# Reading the interface of a minibinder against a carrier domain

The starting design is a 77-residue minibinder that lays its second and third helices against a mostly helical face of a carrier domain-containing protein from Alphaproteobacteria.

Target: MQPDAIYPQLGEIFREVFADPSLVITPDTKSSDISGWDSGRMIELIVAAETEFGIRFTTRDVDGMAKVADFVRLIAQKTGSAP

Starting design: SGPSPRSRREALRLIREAIRSLERAISEAPGGETKFLNVMLDYAKKLDRLVVERPSRRAVLSAMEIAASVARLLRDQ

Predicted structure:
Amino acid sequence: MQPDAIYPQLGEIFREVFADPSLVITPDTKSSDISGWDSGRMIELIVAAETEFGIRFTTRDVDGMAKVADFVRLIAQKTGSAP
Amino acid sequence: SGPSPRSRREALRLIREAIRSLERAISEAPGGETKFLNVMLDYAKKLDRLVVERPSRRAVLSAMEIAASVARLLRDQ
């Protein structure tokens, strides 16, 4: 799946998880940029992305995420490498 | 109304099993690969407290969802 298609869908996940319909993500968005991004919200983002895109994240995947661009890159890789 | 006592007990059983499994996985993991496991453990402990202290259908469902996610994560490692 191409990043241009991923960003709109991931943006909807963020708006739902943070209950903020005006929330906008960018490639450089980090956890420090969004108020209330705690352990619970992080897990909700991961689980919602797994469901939405039909993929699985490993602990190594999540440990390596620093910003939204990393999240999008992993989604693109995992949806593009279907067996 | 609140969650049934049966569903509350089941959620507590599941989340506590997840907590034990996460603690075991963290103790056995190489350094530097425990950040997300610790994020999950922190949240699982918060859900355990919430279901004990202020049970609601949402809290029970969240605990069951997190327990399922932990099981999937640890199986797929």
């Amino acid at each position: 799946m191409q990043p241009d298609a991923i960003y709109p869908q991931l943006g909807e996940i963020f708006r739902e998880v943070f209950a903020d319909p005006s929330l906008v993500i960018t490639p450089d968005t980090k956890s420090s940029d969004i108020s209330g991004w705690d352990s619970g919200r992080m897990i909700e983002l991961i689980v919602a992305a797994e469901t939405e895109f039909g993929i699985r994240f490993t602990t190594r995947d999540v440990d390596g995420m620093a910003k939204v661009a990393d999240f999008v890159r992993l989604i693109a890789q995992k949806t593009g490498s279907a067996p | 109304s609140g969650p049934s006592p049966r569903s509350r007990r089941e959620a507590l059983r599941l989340i506590r099993e997840a907590i034990r499994s996460l603690e075991r996985a963290i103790s056995e993991a190489p350094g530097g690969e425990t950040k997300f496991l610790n994020v999950m453990l922190d949240y699982a402990k918060k859900l355990d407290r919430l279901v004990v202290e202020r049970p609601s259908r949402r809290a029970v469902l969240s605990a069951m969802e997190i327990a399922a996610s932990v099981a999937r994560l640890l199986r797929d490692q």

On helix 2, binder F36, V39, M40 and Y43 surround target I43, while binder K35 and D42 hydrogen-bond to target D63 and S39, respectively. Helix 3 sets binder I66 against target I43, binder R72 near target R56, and binder L73 against target T58 and T59.

All structures and binding effects described here are computed predictions, not laboratory measurements. Each round makes one swap in the parent, the best binder so far.

## Round 1: Y43I

Problem: Determine whether predicted binding rises after Y43I.

Solution: No, it falls, and the parent stays. Binder Y43 on helix 2 covers target G40 and I43, and with isoleucine the binder cannot be placed confidently. A broad ring probably covers the surface over a glycine better than a short, branched chain.

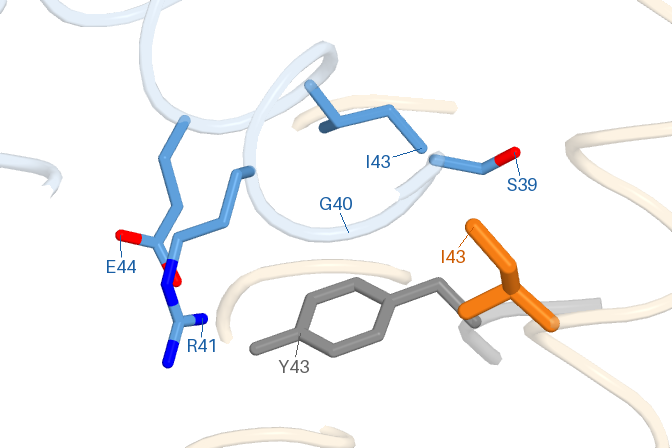
Y43I near target G40 and I43, with the old side chain gray, the new one orange and target residues blue. In every panel, a dashed line is a polar contact in that particular model; the text counts only contacts that most of the models share.

## Round 2: F36K

Problem: Say whether F36K hurts or helps modelled binding.

Solution: It hurts, so phenylalanine stays. Binder F36 nestles among target I43, I46, T59 and V62, whereas lysine yields no reliable complex. Burying a charge in this largely nonpolar patch is the likely cost.

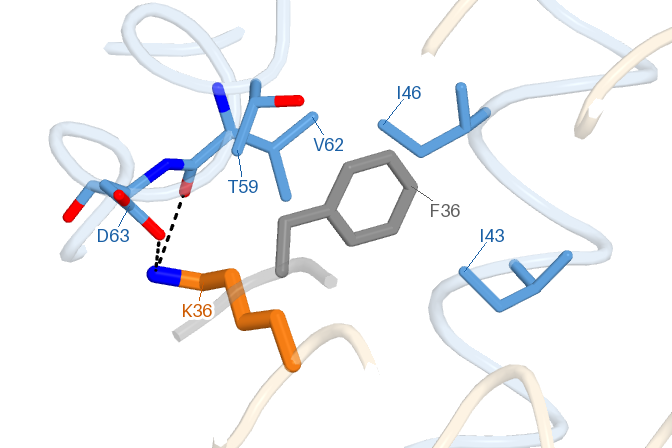
F36K among target I43, I46, T59 and V62.

## Round 3: I66L

Problem: Is the I66L variant predicted to bind worse than the parent?

Solution: No, it is predicted to bind better and becomes the parent. Both side chains reach from helix 3 to target I43, so the contacts alone do not explain the gain.

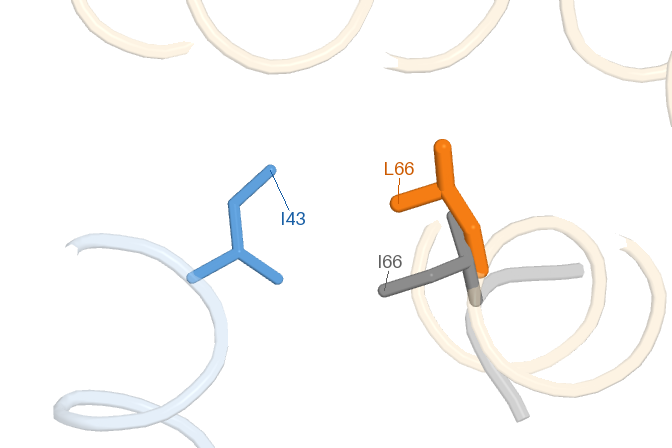
I66L beside target I43.

## Round 4: V39F

Problem: Could V39F cost the binder some of its predicted grip?

Solution: Yes, the modelled grip loosens, and valine stays. Both residues lie against target S39, M42 and I43. Binder Y43 gains a hydrogen bond to target E44, but binder L66 loses touch with target I43, suggesting that the bulky ring shifts the fit.

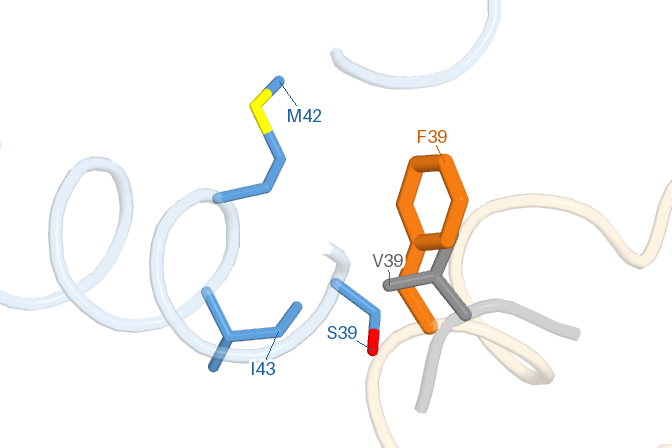
V39F near target S39, M42 and I43.

## Round 5: L66R

Problem: Is computed binding preserved, improved or reduced following L66R?

Solution: It is roughly preserved, and the parent keeps leucine. Arginine gives up target I43 and only grazes target E44. Binder R72 gains a salt bridge to target E50, while binder L73 leaves target T58 and T59. These changes may offset one another.

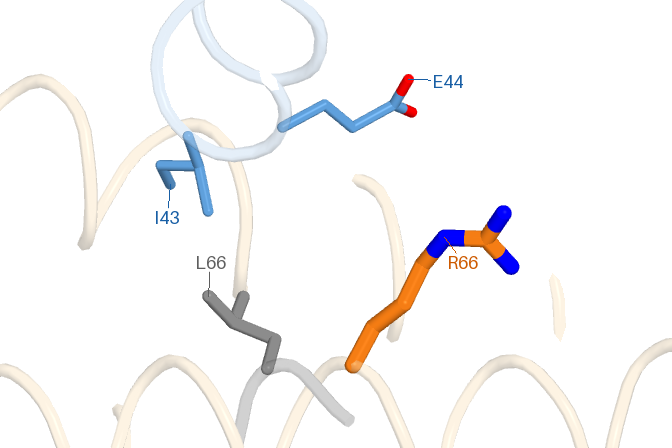
L66R near target I43 and E44.

## Round 6: Q77Y

Problem: Does Q77Y make the binder stickier in the prediction?

Solution: No, it is predicted to be less sticky and is dropped. At the binder's tail, tyrosine still rests on target T59 but lacks glutamine's hydrogen bond to it. That loss may outweigh the salt bridge gained between binder R72 and target E50.

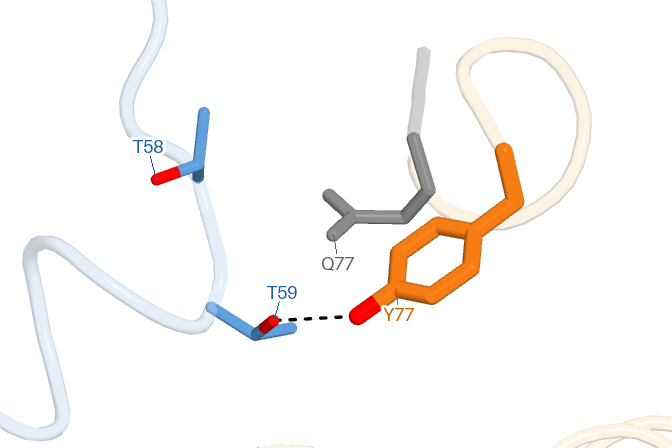
Q77Y beside target T58 and T59.

## Round 7: L66E

Problem: Determine whether expected binding rises after L66E.

Solution: No, it falls, so leucine remains. Binder L66 leans on target I43, but glutamate leaves the docking uncertain. Since arginine is tolerated here, the trouble may be negative charge near target E44 rather than polarity itself.

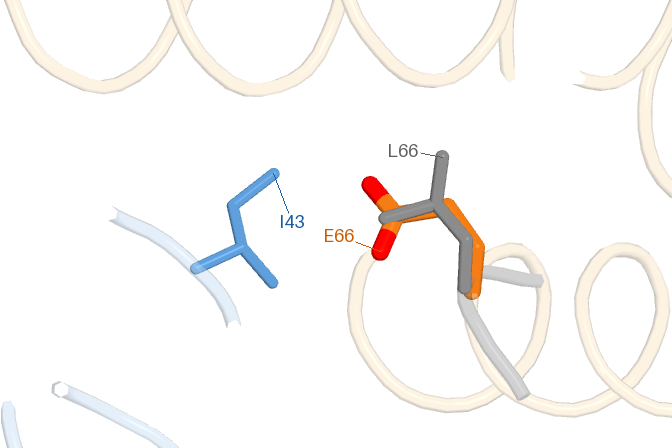
L66E beside target I43.

## Round 8: K35Q

Problem: Say whether K35Q hurts or helps predicted binding.

Solution: It hurts, and lysine is retained. Binder K35 on helix 2 lies along target D63 and makes hydrogen bonds with it that involve backbone atoms. Glutamine gives no dependable placement, perhaps because lysine's reach and positive charge suit this acidic spot.

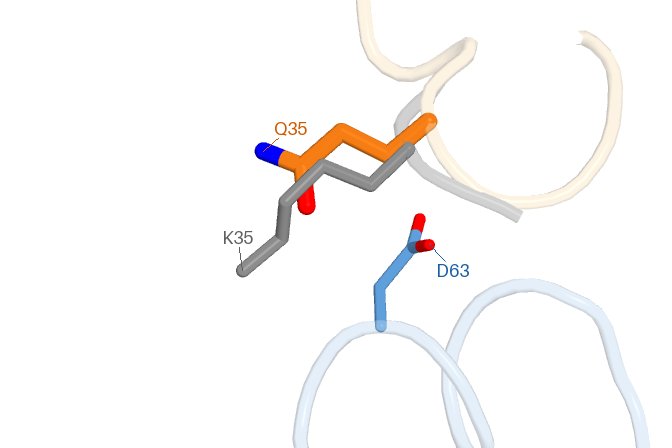
K35Q next to target D63.

## Round 9: V39N

Problem: Is the V39N variant modelled as a worse binder than the parent?

Solution: Yes, far worse, and it is discarded. Binder V39 fits against target S39, M42 and I43, while asparagine leaves the complex unresolved. Together with V39F, this suggests that the site favors something both compact and nonpolar.

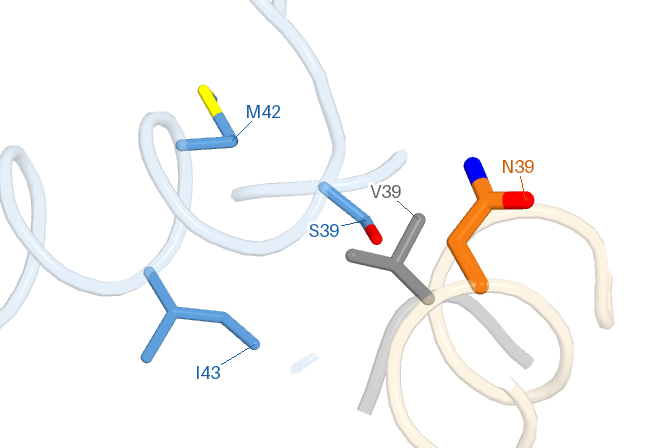
V39N near target S39, M42 and I43.

## Round 10: T34N

Problem: Could T34N cost the binder some of its computed grip?

Solution: Yes, the predicted grip loosens sharply, so threonine stays. Binder T34, in the loop before helix 2, only brushes target D63, yet asparagine gives no trustworthy complex. So faint a contact does not explain the loss; threonine may help shape the loop.

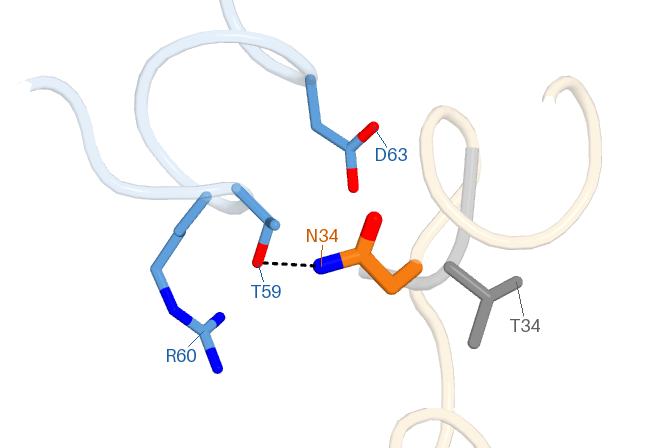
T34N near target T59, R60 and D63.

## Round 11: L37N

Problem: Is predicted binding preserved, improved or reduced following L37N?

Solution: It is greatly reduced, and the parent stands. Binder L37 presses on target T59, and with asparagine the binder's position becomes uncertain. Asparagine offers less nonpolar surface and favors helices less, and either could matter.

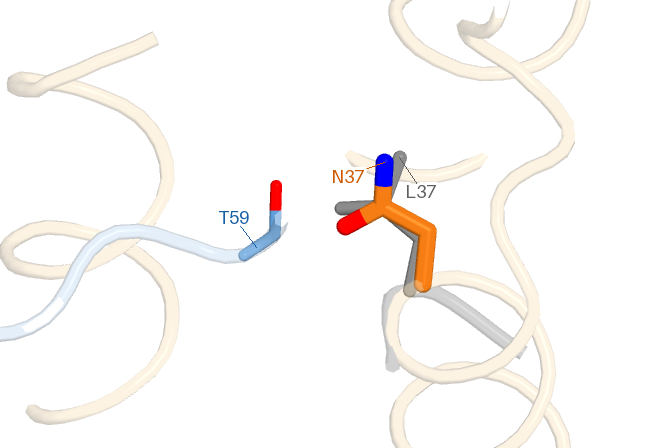
L37N beside target T59.

## Round 12: L73I

Problem: Does L73I make the modelled binder stickier?

Solution: Yes, it is predicted to be stickier and becomes the parent. Leucine rests on target T58 and T59, whereas isoleucine only skims T59. However, binder Q77 gains contact with target T58 and a hydrogen bond to the backbone of target T59, and binder R72 forms a salt bridge with target E50. The benefit may come from how these neighbors settle.

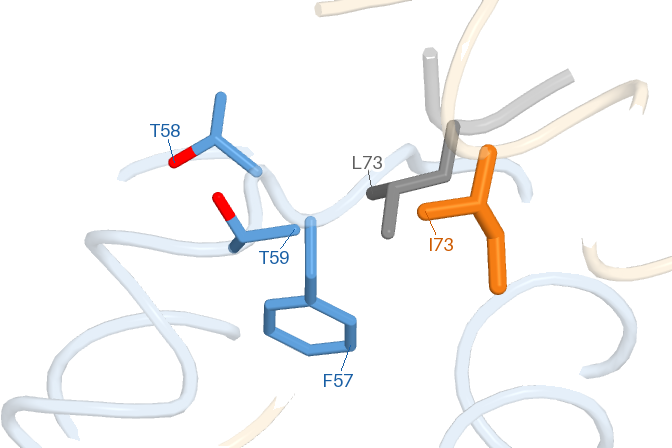
L73I near target F57, T58 and T59.

## Round 13: R72E

Problem: Determine whether computed binding rises after R72E.

Solution: No, it falls steeply, and arginine stays. Binder R72 lies against the like-charged target R56 but also pairs with target E50. Glutamate produces no convincing complex, possibly because repulsion from E50 outweighs any attraction to R56.

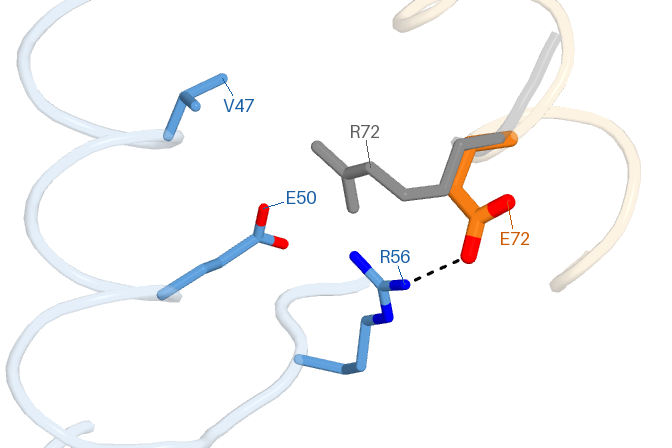
R72E near target V47, E50 and R56.

## Round 14: R72Y

Problem: Say whether R72Y hurts or helps expected binding.

Solution: It hurts badly, and the parent is unchanged. Tyrosine cannot replace arginine's salt bridge to target E50, and the docking is again unreliable. A loss even with a neutral residue suggests that the bridge itself matters.

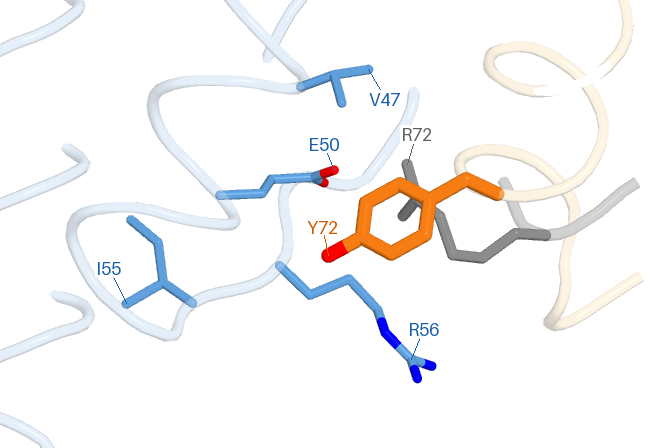
R72Y near target V47, E50, I55 and R56.

## Round 15: S69Y

Problem: Is the S69Y variant predicted to bind worse than the parent?

Solution: No, it is predicted to bind far better and becomes the parent. Binder S69 on helix 3 scarcely reaches target V47, while tyrosine sits against it, plausibly filling a gap over nonpolar surface. Binder D42 and I73 also settle onto target S39 and T59, respectively. In exchange, binder F36 loses target I46, and binder Q77 gives up the contacts it gained with L73I.

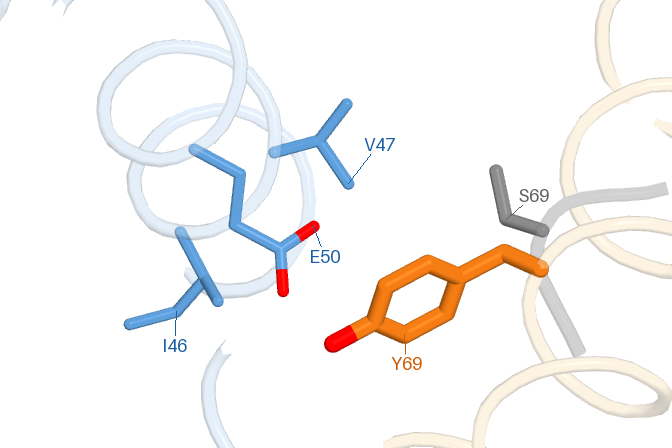
S69Y near target I46, V47 and E50.

## Round 16: R72Y

Problem: With binder Y69 in place, could R72Y cost some predicted grip?

Solution: Yes, the modelled grip loosens, so arginine remains. This time tyrosine lies against target R56 and hydrogen-bonds to it, and binder K35 gains a backbone hydrogen bond to target D63. But the salt bridge to target E50 disappears, as do one between binder D76 and target R56 and binder Q77's packing against target T59. The penalty is milder than before, perhaps because binder Y69 steadies the interface.

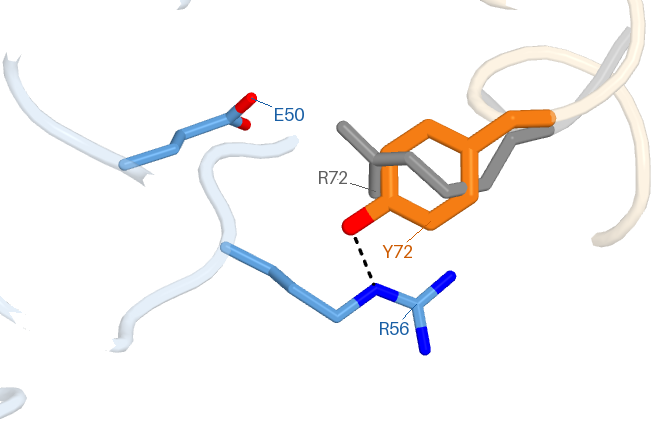
R72Y near target E50 and R56.

## The resulting design

The best design carries I66L, S69Y and L73I, all on helix 3, and is predicted to bind far better than the start, with a confidently modelled interface.

Final sequence: SGPSPRSRREALRLIREAIRSLERAISEAPGGETKFLNVMLDYAKKLDRLVVERPSRRAVLSAMELAAYVARILRDQ

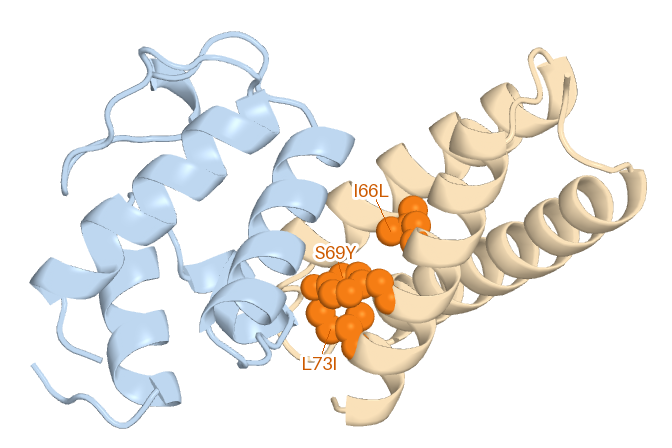
The whole final complex, with the target pale blue, the binder pale orange and the side chains changed by I66L, S69Y and L73I as orange spheres.

## What this target wants

The predictions favor a nonpolar core on binder helix 2, covering target I43 and extending to target T59: aromatic F36 and Y43, compact V39, and L37. At its edges they favor keeping binder T34 and K35 near target D63, and binder Q77 for its hydrogen bond to target T59.

On helix 3, they favor tyrosine at 69 to reach target V47, arginine at 72 to pair with target E50, and isoleucine over leucine at 73. Binder position 66 prefers leucine to isoleucine and tolerates arginine.

The predictions argue against polar or charged swaps at binder 36, 37 and 39, a bulky ring at 39, and trading the ring at 43 for isoleucine. They also disfavor glutamate at binder 66 or 72, both near acidic target residues, and tyrosine at 72 or 77, where it displaces an existing polar interaction.